A tyrosine stands out from one helix of the target, a putative pre-16S rRNA nuclease from Bacillota, beside a stretch of small and aliphatic side chains. A 68-residue minibinder lays its second helix along this surface. All structures and binding changes here are computed, and none has been confirmed by measurement.

Target sequence: MKILAVDLGDTRTGLAVSDDSEFLASPVCIITERNKDVLLEKITDQAKQLGVCALVMGYPRNMDGSAGPRAQLCAQFAERLKESTGLPVTLWDERCTTVVATGYLNTTNVRGKKRKAVMDAAAASIILQDYLDYRRNQNR

Starting binder: QDESDEEAYRRVARLARRRLKRIARRRGRKEPSRREIFAMIIALSIFRVMGDKDPDAVLDLIESLLEQ

Here is the predicted structure of the unmutated complex.
Amino acid sequence: MKILAVDLGDTRTGLAVSDDSEFLASPVCIITERNKDVLLEKITDQAKQLGVCALVMGYPRNMDGSAGPRAQLCAQFAERLKESTGLPVTLWDERCTTVVATGYLNTTNVRGKKRKAVMDAAAASIILQDYLDYRRNQNR
Amino acid sequence: QDESDEEAYRRVARLARRRLKRIARRRGRKEPSRREIFAMIIALSIFRVMGDKDPDAVLDLIESLLEQ
Repeated sequence: MKILAVDLGDTRTGLAVSDDSEFLASPVCIITERNKDVLLEKITDQAKQLGVCALVMGYPRNMDGSAGPRAQLCAQFAERLKESTGLPVTLWDERCTTVVATGYLNTTNVRGKKRKAVMDAAAASIILQDYLDYRRNQNR
Repeated sequence: QDESDEEAYRRVARLARRRLKRIARRRGRKEPSRREIFAMIIALSIFRVMGDKDPDAVLDLIESLLEQ
């Protein structure tokens, strides 16, 4: 059973997928696309090509826990994804993903613009792995 | 080798997943830990961004992140 994670961005949207048997997240790609209608099509095509059965999408709450405009846009896009793919889409709180990734990056020599690019590439995988870990801890 | 960037990435990702499973087994576990998985995710993300020419560098980075 494969799950596709989506880290929605204004220009760069990250995708990650789980494996069938071990629930390990790994990156798929970054889609550079500002048109959300075209982005929706590209994500839907990836979901079909990968044979996923569900999606999880990052839900970027403010640090105080409130849902801002970006979280609302993500929720609206998630509904469109559900309609386009015919698959369940779960929203997942991503407040901790940046902290985790930053911690690992601090032990490397990656600086500047490349640091942000690495964070963007990692974000979908981190969201997905947190979701997979949550699911594994549920009464399976 | 004239392998596309996506093909190279997928190959390195497969190698990284295999290494992670071996690390878990060496440490007495069936599944990789959260720490091990995040090390892999960061190493693969760096490989993708930097255009690394040597896939062994990714595997070495995973090991290095786990030694801290």

That tyrosine is the target's Y104. Every substitution is in the binder, and each mutant is compared with the reference, the best design so far, which is initially the starting binder.

## Mutant 1

Problem: Q68, the binder's last residue, only grazes target T107. If I introduce Q68V, does predicted binding go down?

Solution: No, it holds steady, and the reference stays. Valine finds no lasting partner, while target Y104 trades contact with binder F38 for binder A39. The terminal glutamine probably contributes little.

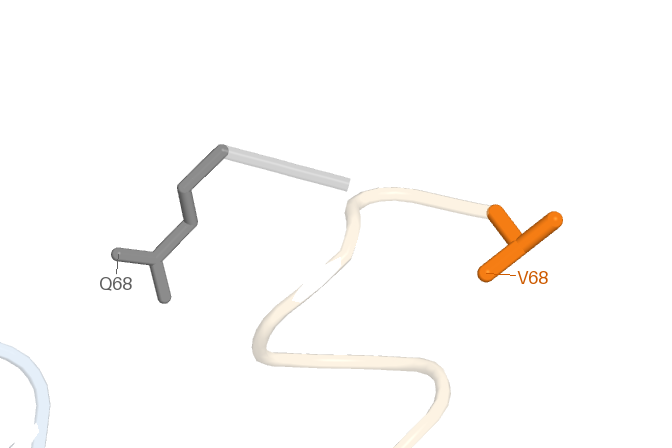
Q68V, with no target residue near enough to draw; close-ups show old side chains in gray, new ones in orange and target residues in blue. Each close-up shows one of several predicted models, with close polar atoms joined by dashes; the text goes by what most predictions agree on, which may be fewer bonds.

## Mutant 2

Problem: R34, in binder helix 2, forms salt bridges with target D130 and D133. Evaluate the effect of R34K on predicted affinity.

Solution: There is no discernible effect, and lysine is not adopted. It keeps the bridge to D130 but misses D133, suggesting that a positive charge near D130 may suffice.

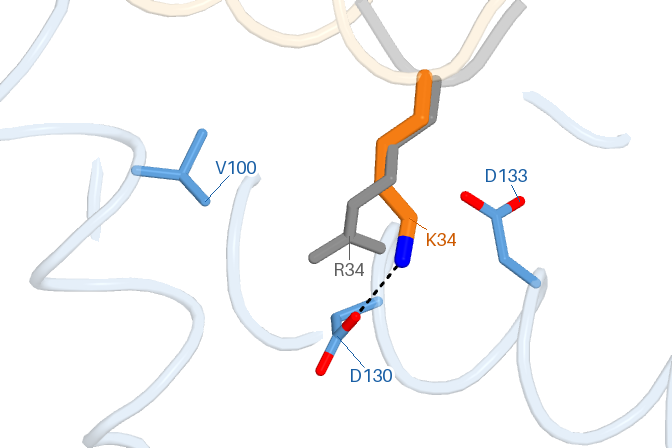
R34K with target V100, D130 and D133.

## Mutant 3

Problem: K21, in binder helix 1, brushes target L24, and I42, in helix 2, rests against target A101 and Y104. Is K21R/I42V likely to strengthen binding?

Solution: No, it is predicted to be neutral, and neither substitution is kept. Valine retains isoleucine's partners despite being a carbon smaller. The new arginine lies near the like charge of target R136, with no evident net cost.

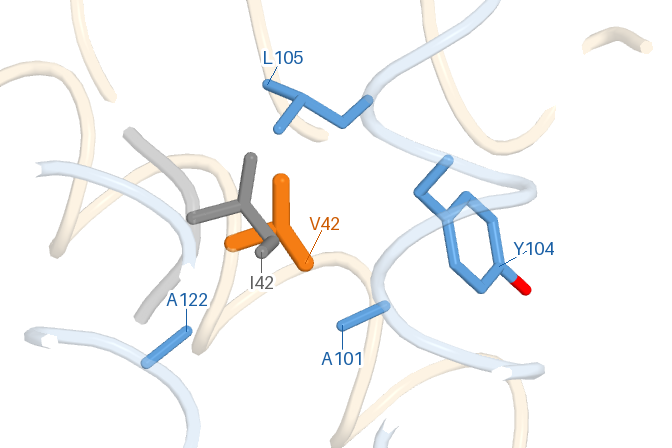
I42V with target A101, Y104, L105 and A122.

## Mutant 4

Problem: R17, in binder helix 1, hydrogen-bonds to target S26, while loop residue E31 has no regular partner. With R17M/E31R, does predicted binding go down?

Solution: No, it goes up, and this mutant becomes the reference. The binder shifts, M17 meets target F23, and binder F38 leaves target Y104 and Q129 for T97 and D130. Methionine may suit the hydrophobic target loop better than arginine. R31 approaches target R136, an unpromising pairing of like charges, but the substitutions arrive together and neither can take the credit.

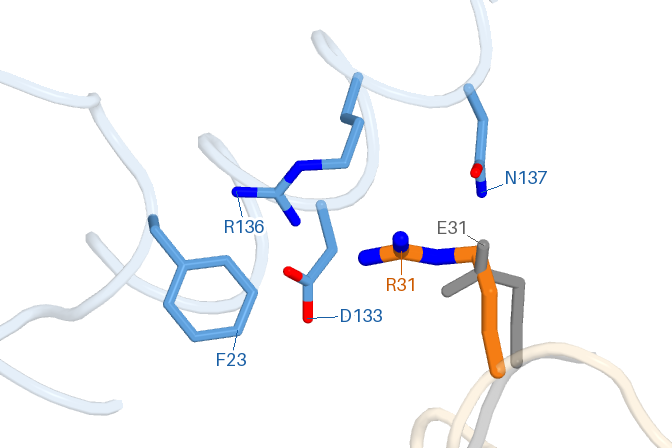
E31R with target F23, D133, R136 and N137.

## Mutant 5

Problem: Y9, in binder helix 1, lies against target S26 and P27, while M40, in helix 2, makes no sustained contact. Evaluate the effect of Y9W/M40I on predicted affinity.

Solution: Affinity decreases, so the reference stands. I40 reaches target L24, but W9 loses the tyrosine's contacts, and binder F38 lets go of target T97. The larger ring may fit poorly against the target strand, though M40I could share the blame.

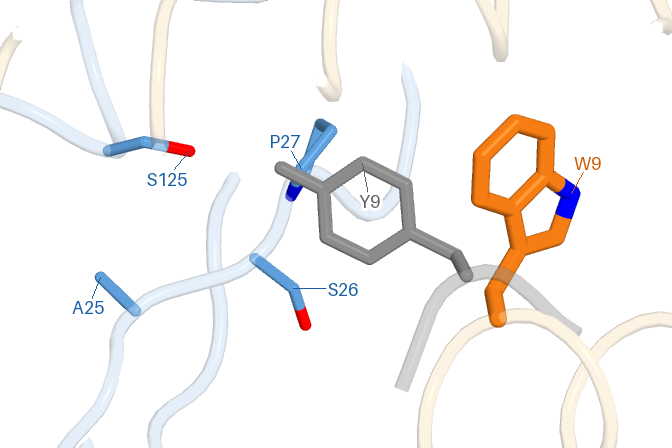
Y9W with target A25, S26, P27 and S125.

## Mutant 6

Problem: In binder helix 2, R34 now bridges to target D130, and E36 skims target Y104. Is R34V/E36V likely to strengthen binding?

Solution: No, the model has it weakening, and both substitutions are dropped. V34 touches target D133 but cannot pair with an acid, and V36 has no partner. Since lysine was tolerated at 34, lost charge is a plausible cause. Valine is also a poor helix former, which could matter at either position.

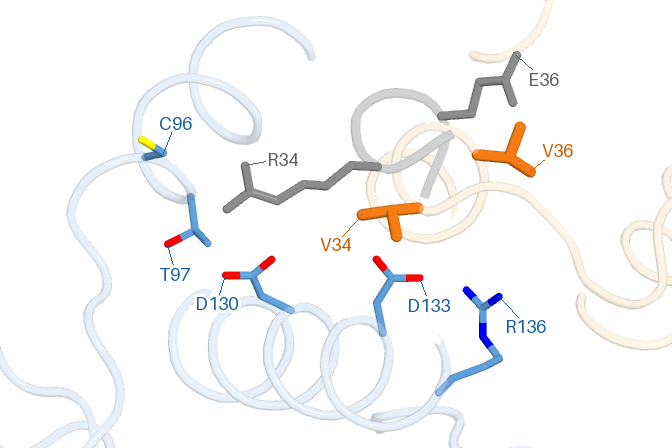
R34V/E36V with target C96, T97, D130, D133 and R136.

## Mutant 7

Problem: I41, midway along binder helix 2, nestles among target A122, S125, I126 and Q129. If I introduce I41Q, does predicted binding go down?

Solution: Yes, it drops, and isoleucine stays. Glutamine hydrogen-bonds to Q129 and still touches S125 and I126, but leaves A122. The new bond probably does not repay the cost of taking an amide out of water.

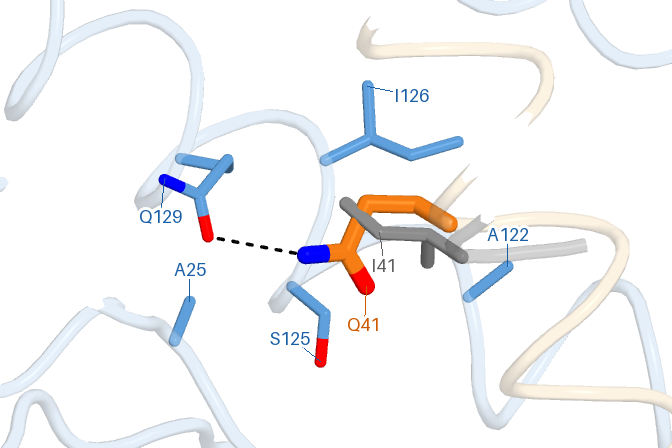
I41Q with target A25, A122, S125, I126 and Q129.

## Mutant 8

Problem: G51, in the loop after binder helix 2, has no consistent contact with the target. Evaluate the effect of G51V on predicted affinity.

Solution: Affinity decreases, and glycine remains. Valine does not engage the target either, and binder F38 even regains target Y104, so the contacts do not explain the loss. Glycines that end helices often adopt backbone angles that valine resists, which may apply here.

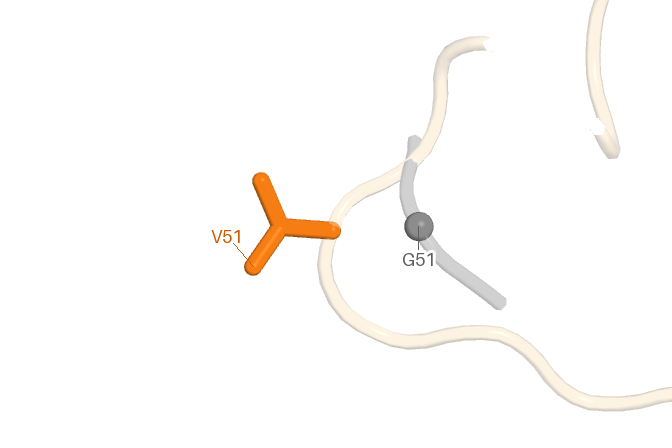
G51V, with no target residue within drawing range.

## Mutant 9

Problem: R48, late in binder helix 2, leans on target P27. Is R48V likely to strengthen binding?

Solution: No, the prediction is neutral, and the reference is unchanged. Valine gives up the P27 contact without apparent penalty, so arginine seems to bring little net benefit here.

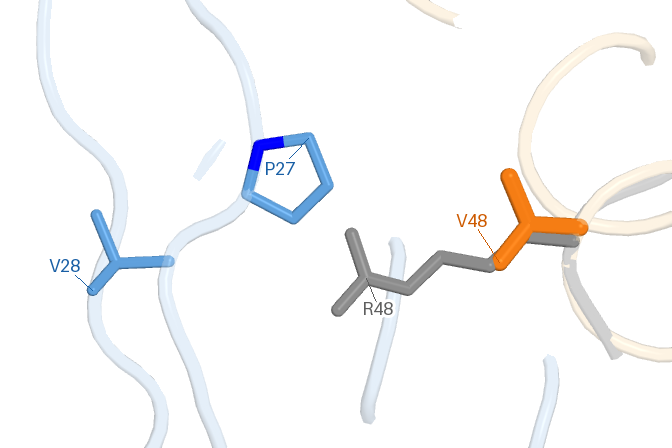
R48V with target P27 and V28.

## Mutant 10

Problem: F38, in binder helix 2, contacts target T97, V100, I126 and D130. With F38I, does predicted binding go down?

Solution: No, it rises, and F38I joins R17M/E31R in the reference. Isoleucine keeps T97, V100 and I126, leaves D130, and adds A101 and Y104. A branched aliphatic side chain apparently fits this largely nonpolar hollow better than a flat ring that extends toward an acid.

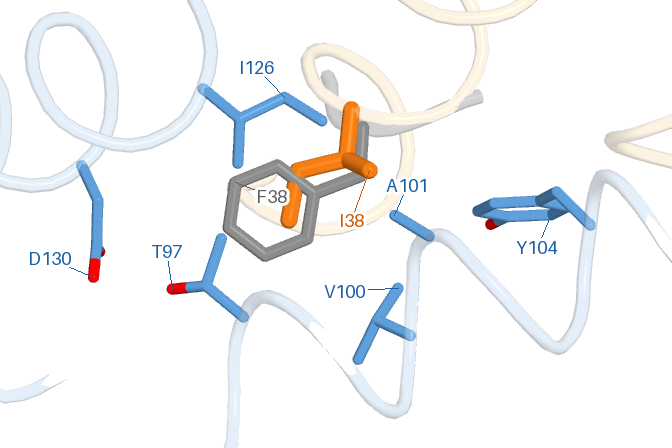
F38I with target T97, V100, A101, Y104, I126 and D130.

## Mutant 11

Problem: Binder I42 still sits against target A101 and Y104. Evaluate the effect of I42V alone on predicted affinity.

Solution: No effect is discernible, and isoleucine is retained. Valine holds A101 but loses Y104. Together with mutant 3, this suggests that either branched side chain serves here.

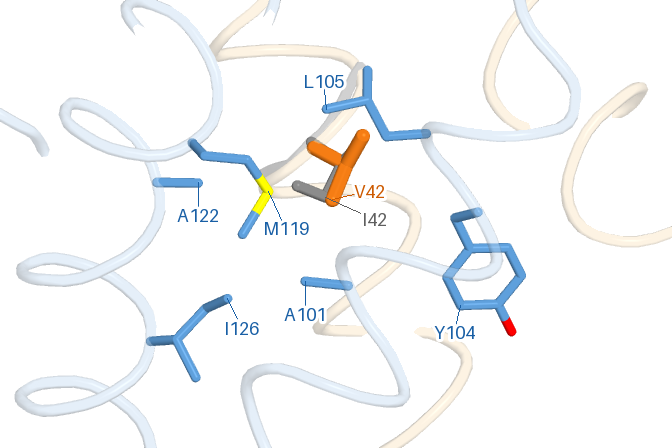
I42V with target A101, Y104, L105, M119, A122 and I126.

## Mutant 12

Problem: Binder I41 touches target A122, S125, I126 and Q129. Is I41M likely to strengthen binding?

Solution: No, it is probably neutral according to the model, so I41 stays. Methionine keeps these partners except A122, and binder S45 gains a hydrogen bond to the backbone of target V118. Glutamine also lost A122, so its polarity looks the likelier reason it fared worse.

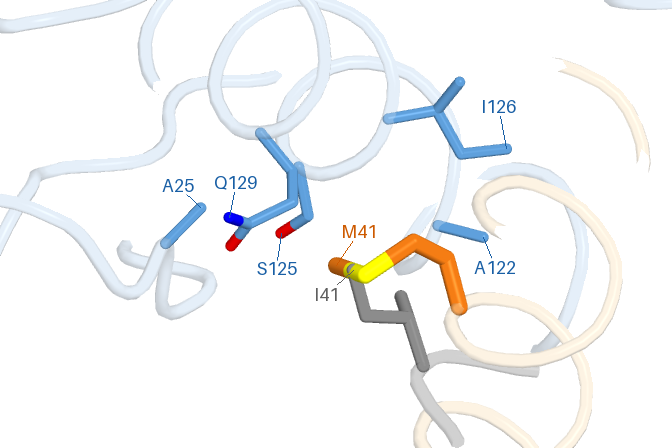
I41M with target A25, A122, S125, I126 and Q129.

## Mutant 13

Problem: Binder I38 sits among target T97, V100, A101, Y104 and I126, while L66, in helix 3, just reaches Y104. If I introduce I38V/L66Y, does predicted binding go down?

Solution: Yes, it drops sharply, and the mutant is discarded. V38 retains only V100 and A101, and Y66 has no stable contact. Binder R35 also loses target V100 and its backbone hydrogen bond to Y104. Valine probably underfills the hollow, although the added tyrosine may contribute to the loss.

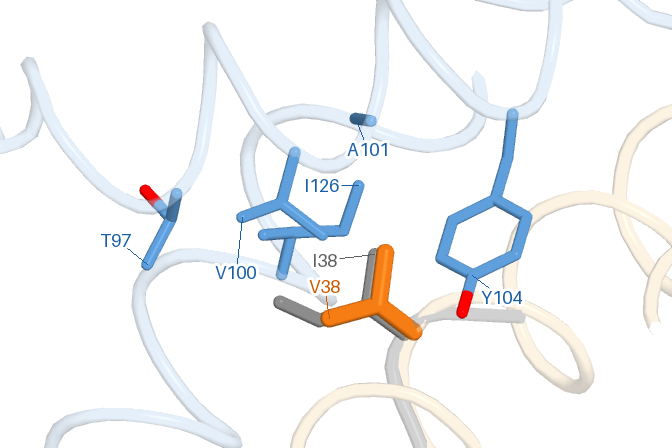
I38V with target T97, V100, A101, Y104 and I126.

## Mutant 14

Problem: I46, in binder helix 2, meets target L105, V110 and V118, and L65, in helix 3, lies against target Y104. Evaluate the effect of I46V/L65G on predicted affinity.

Solution: Affinity decreases greatly, so the reference holds. V46 falls short of L105, G65 hardly reaches Y104, and the binder shifts. Binder R35 and I38 lose their hold on Y104 too, and new contacts with target F23 and L24 do not compensate. Both substitutions remove hydrophobic bulk, and glycine may also loosen helix 3, but their shares cannot be separated.

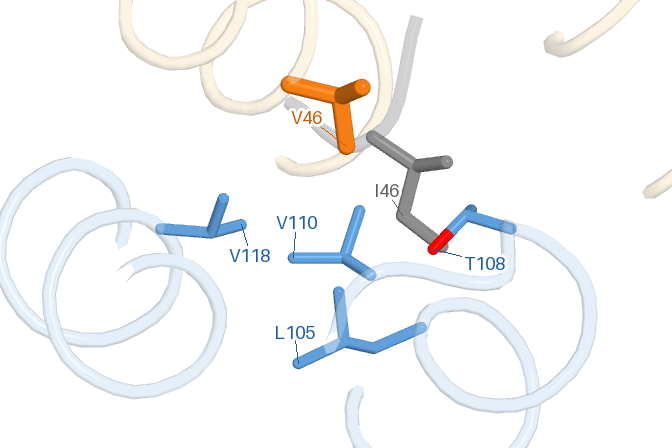
I46V with target L105, T108, V110 and V118.

## Mutant 15

Problem: A39, in binder helix 2, touches target Y104. Is A39L likely to strengthen binding?

Solution: No, it is expected to weaken it, and alanine stays. Leucine still contacts Y104, but binder L65 loses that ring and binder R35 loses target V100. The larger side chain seems to crowd out its neighbours.

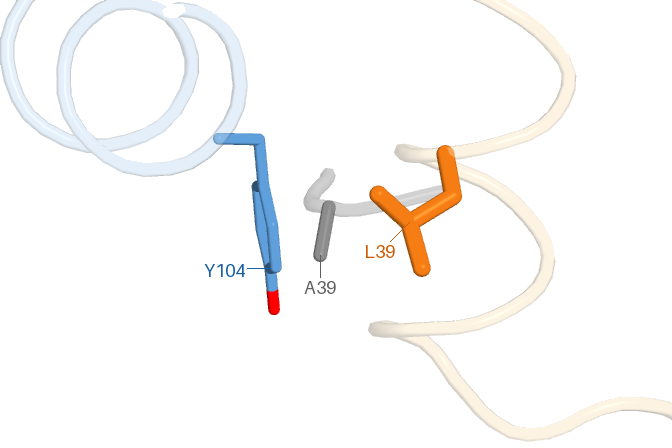
A39L with target Y104.

## Mutant 16

Problem: In binder helix 2, I37 contacts target Q129 and A39 contacts target Y104. With I37Y/A39W, does predicted binding go down?

Solution: Yes, steeply, and neither substitution survives. Y37 adds target L24, A25 and S125, hydrogen-bonding to the backbones of the latter two, and W39 stays on Y104. However, the binder moves, and its Y9, R35 and I38 lose target S26, V100 and A101, respectively. Crowding at 39 would agree with the leucine result, though Y37 may also displace the helix.

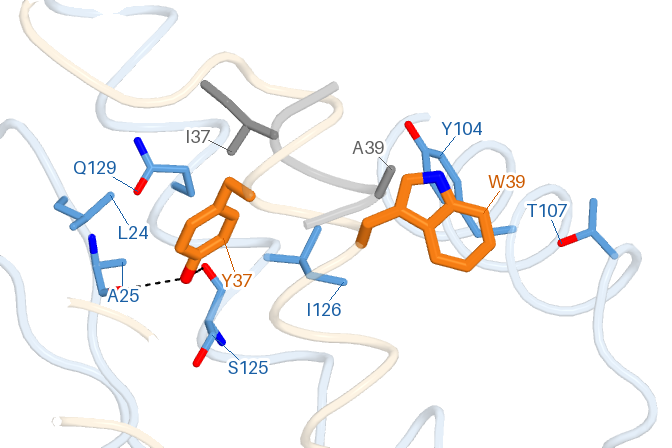
I37Y/A39W with target L24, A25, Y104, T107, S125, I126 and Q129.

## Mutant 17

Problem: Binder R48 still rests against target P27. Evaluate the effect of R48D on predicted affinity.

Solution: Affinity increases, and R48D enters the reference. Aspartate scarcely touches P27, but binder helix 1 engages more: R10 hydrogen-bonds to target S26, and R14 and M17 reach target L24. Valine was neutral, so removing arginine is not explanation enough. The negative charge may help settle the arginine-rich helix 1, though the contacts do not establish this.

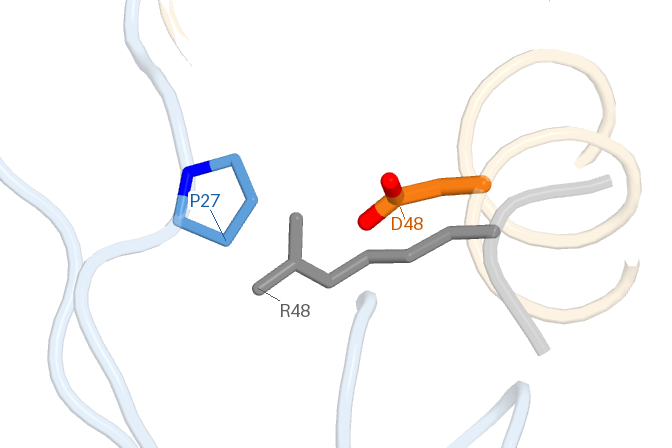
R48D with target P27.

## Mutant 18

Problem: In the new reference, binder I41 again contacts target A122, S125, I126 and Q129. Is I41Q likely to strengthen binding now?

Solution: No, it is again predicted to weaken it, and isoleucine is kept. Glutamine leaves A122 and this time forms no hydrogen bond to Q129. Binder S45 gains one to the backbone of target V118, but the R10 bond to target S26 and the M17 contact with target L24 disappear. The repeat supports a preference for a nonpolar side chain.

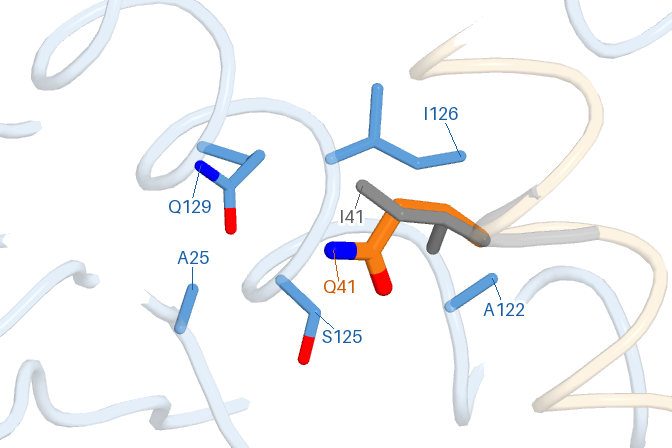
I41Q with target A25, A122, S125, I126 and Q129.

## What the target wants

The best design is mutant 17, which carries R17M/E31R/F38I/R48D. It is predicted to bind far better than the starting binder, with a confidently modelled interface.

Final binder: QDESDEEAYRRVARLAMRRLKRIARRRGRKRPSRREIIAMIIALSIFDVMGDKDPDAVLDLIESLLEQ

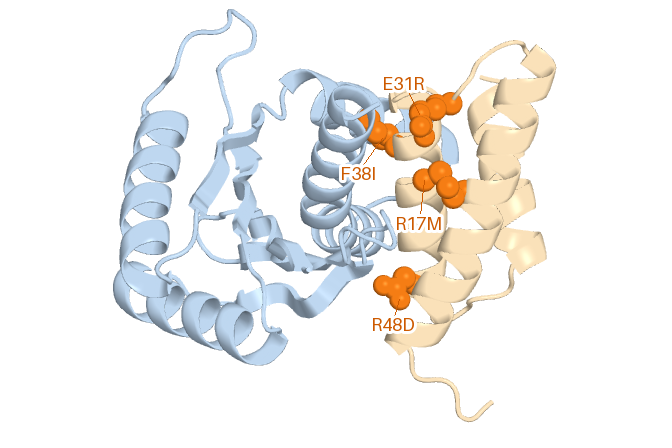
The final complex, with the target pale blue, the binder pale orange and the substituted side chains as orange spheres.

The predictions favor an aliphatic face on binder helix 2. Position 38 does best with isoleucine, among target T97, V100, A101, Y104 and I126. Position 41 takes isoleucine or methionine, and 42 takes isoleucine or valine. Binder I46 covers target L105, V110 and V118, with V49 and M50, both unvaried, continuing the interface beyond it. Around target Y104, the favored arrangement is a small alanine at 39, leucine at 65 and a backbone hydrogen bond from R35.

At the edges, the models favor arginine or lysine at 34, facing target D130, and aspartate at 48. They also support Y9 against target S26 and P27, and M17 with R31 as a pair.

The predictions argue against glutamine at 41, bulk at 39 and valine in place of G51. Shrinking 38, 46 or 65 and removing the charge at 34 also look risky, though each was tried only alongside another substitution. Extra contacts from one side chain seem to be worth little when they unseat its neighbours.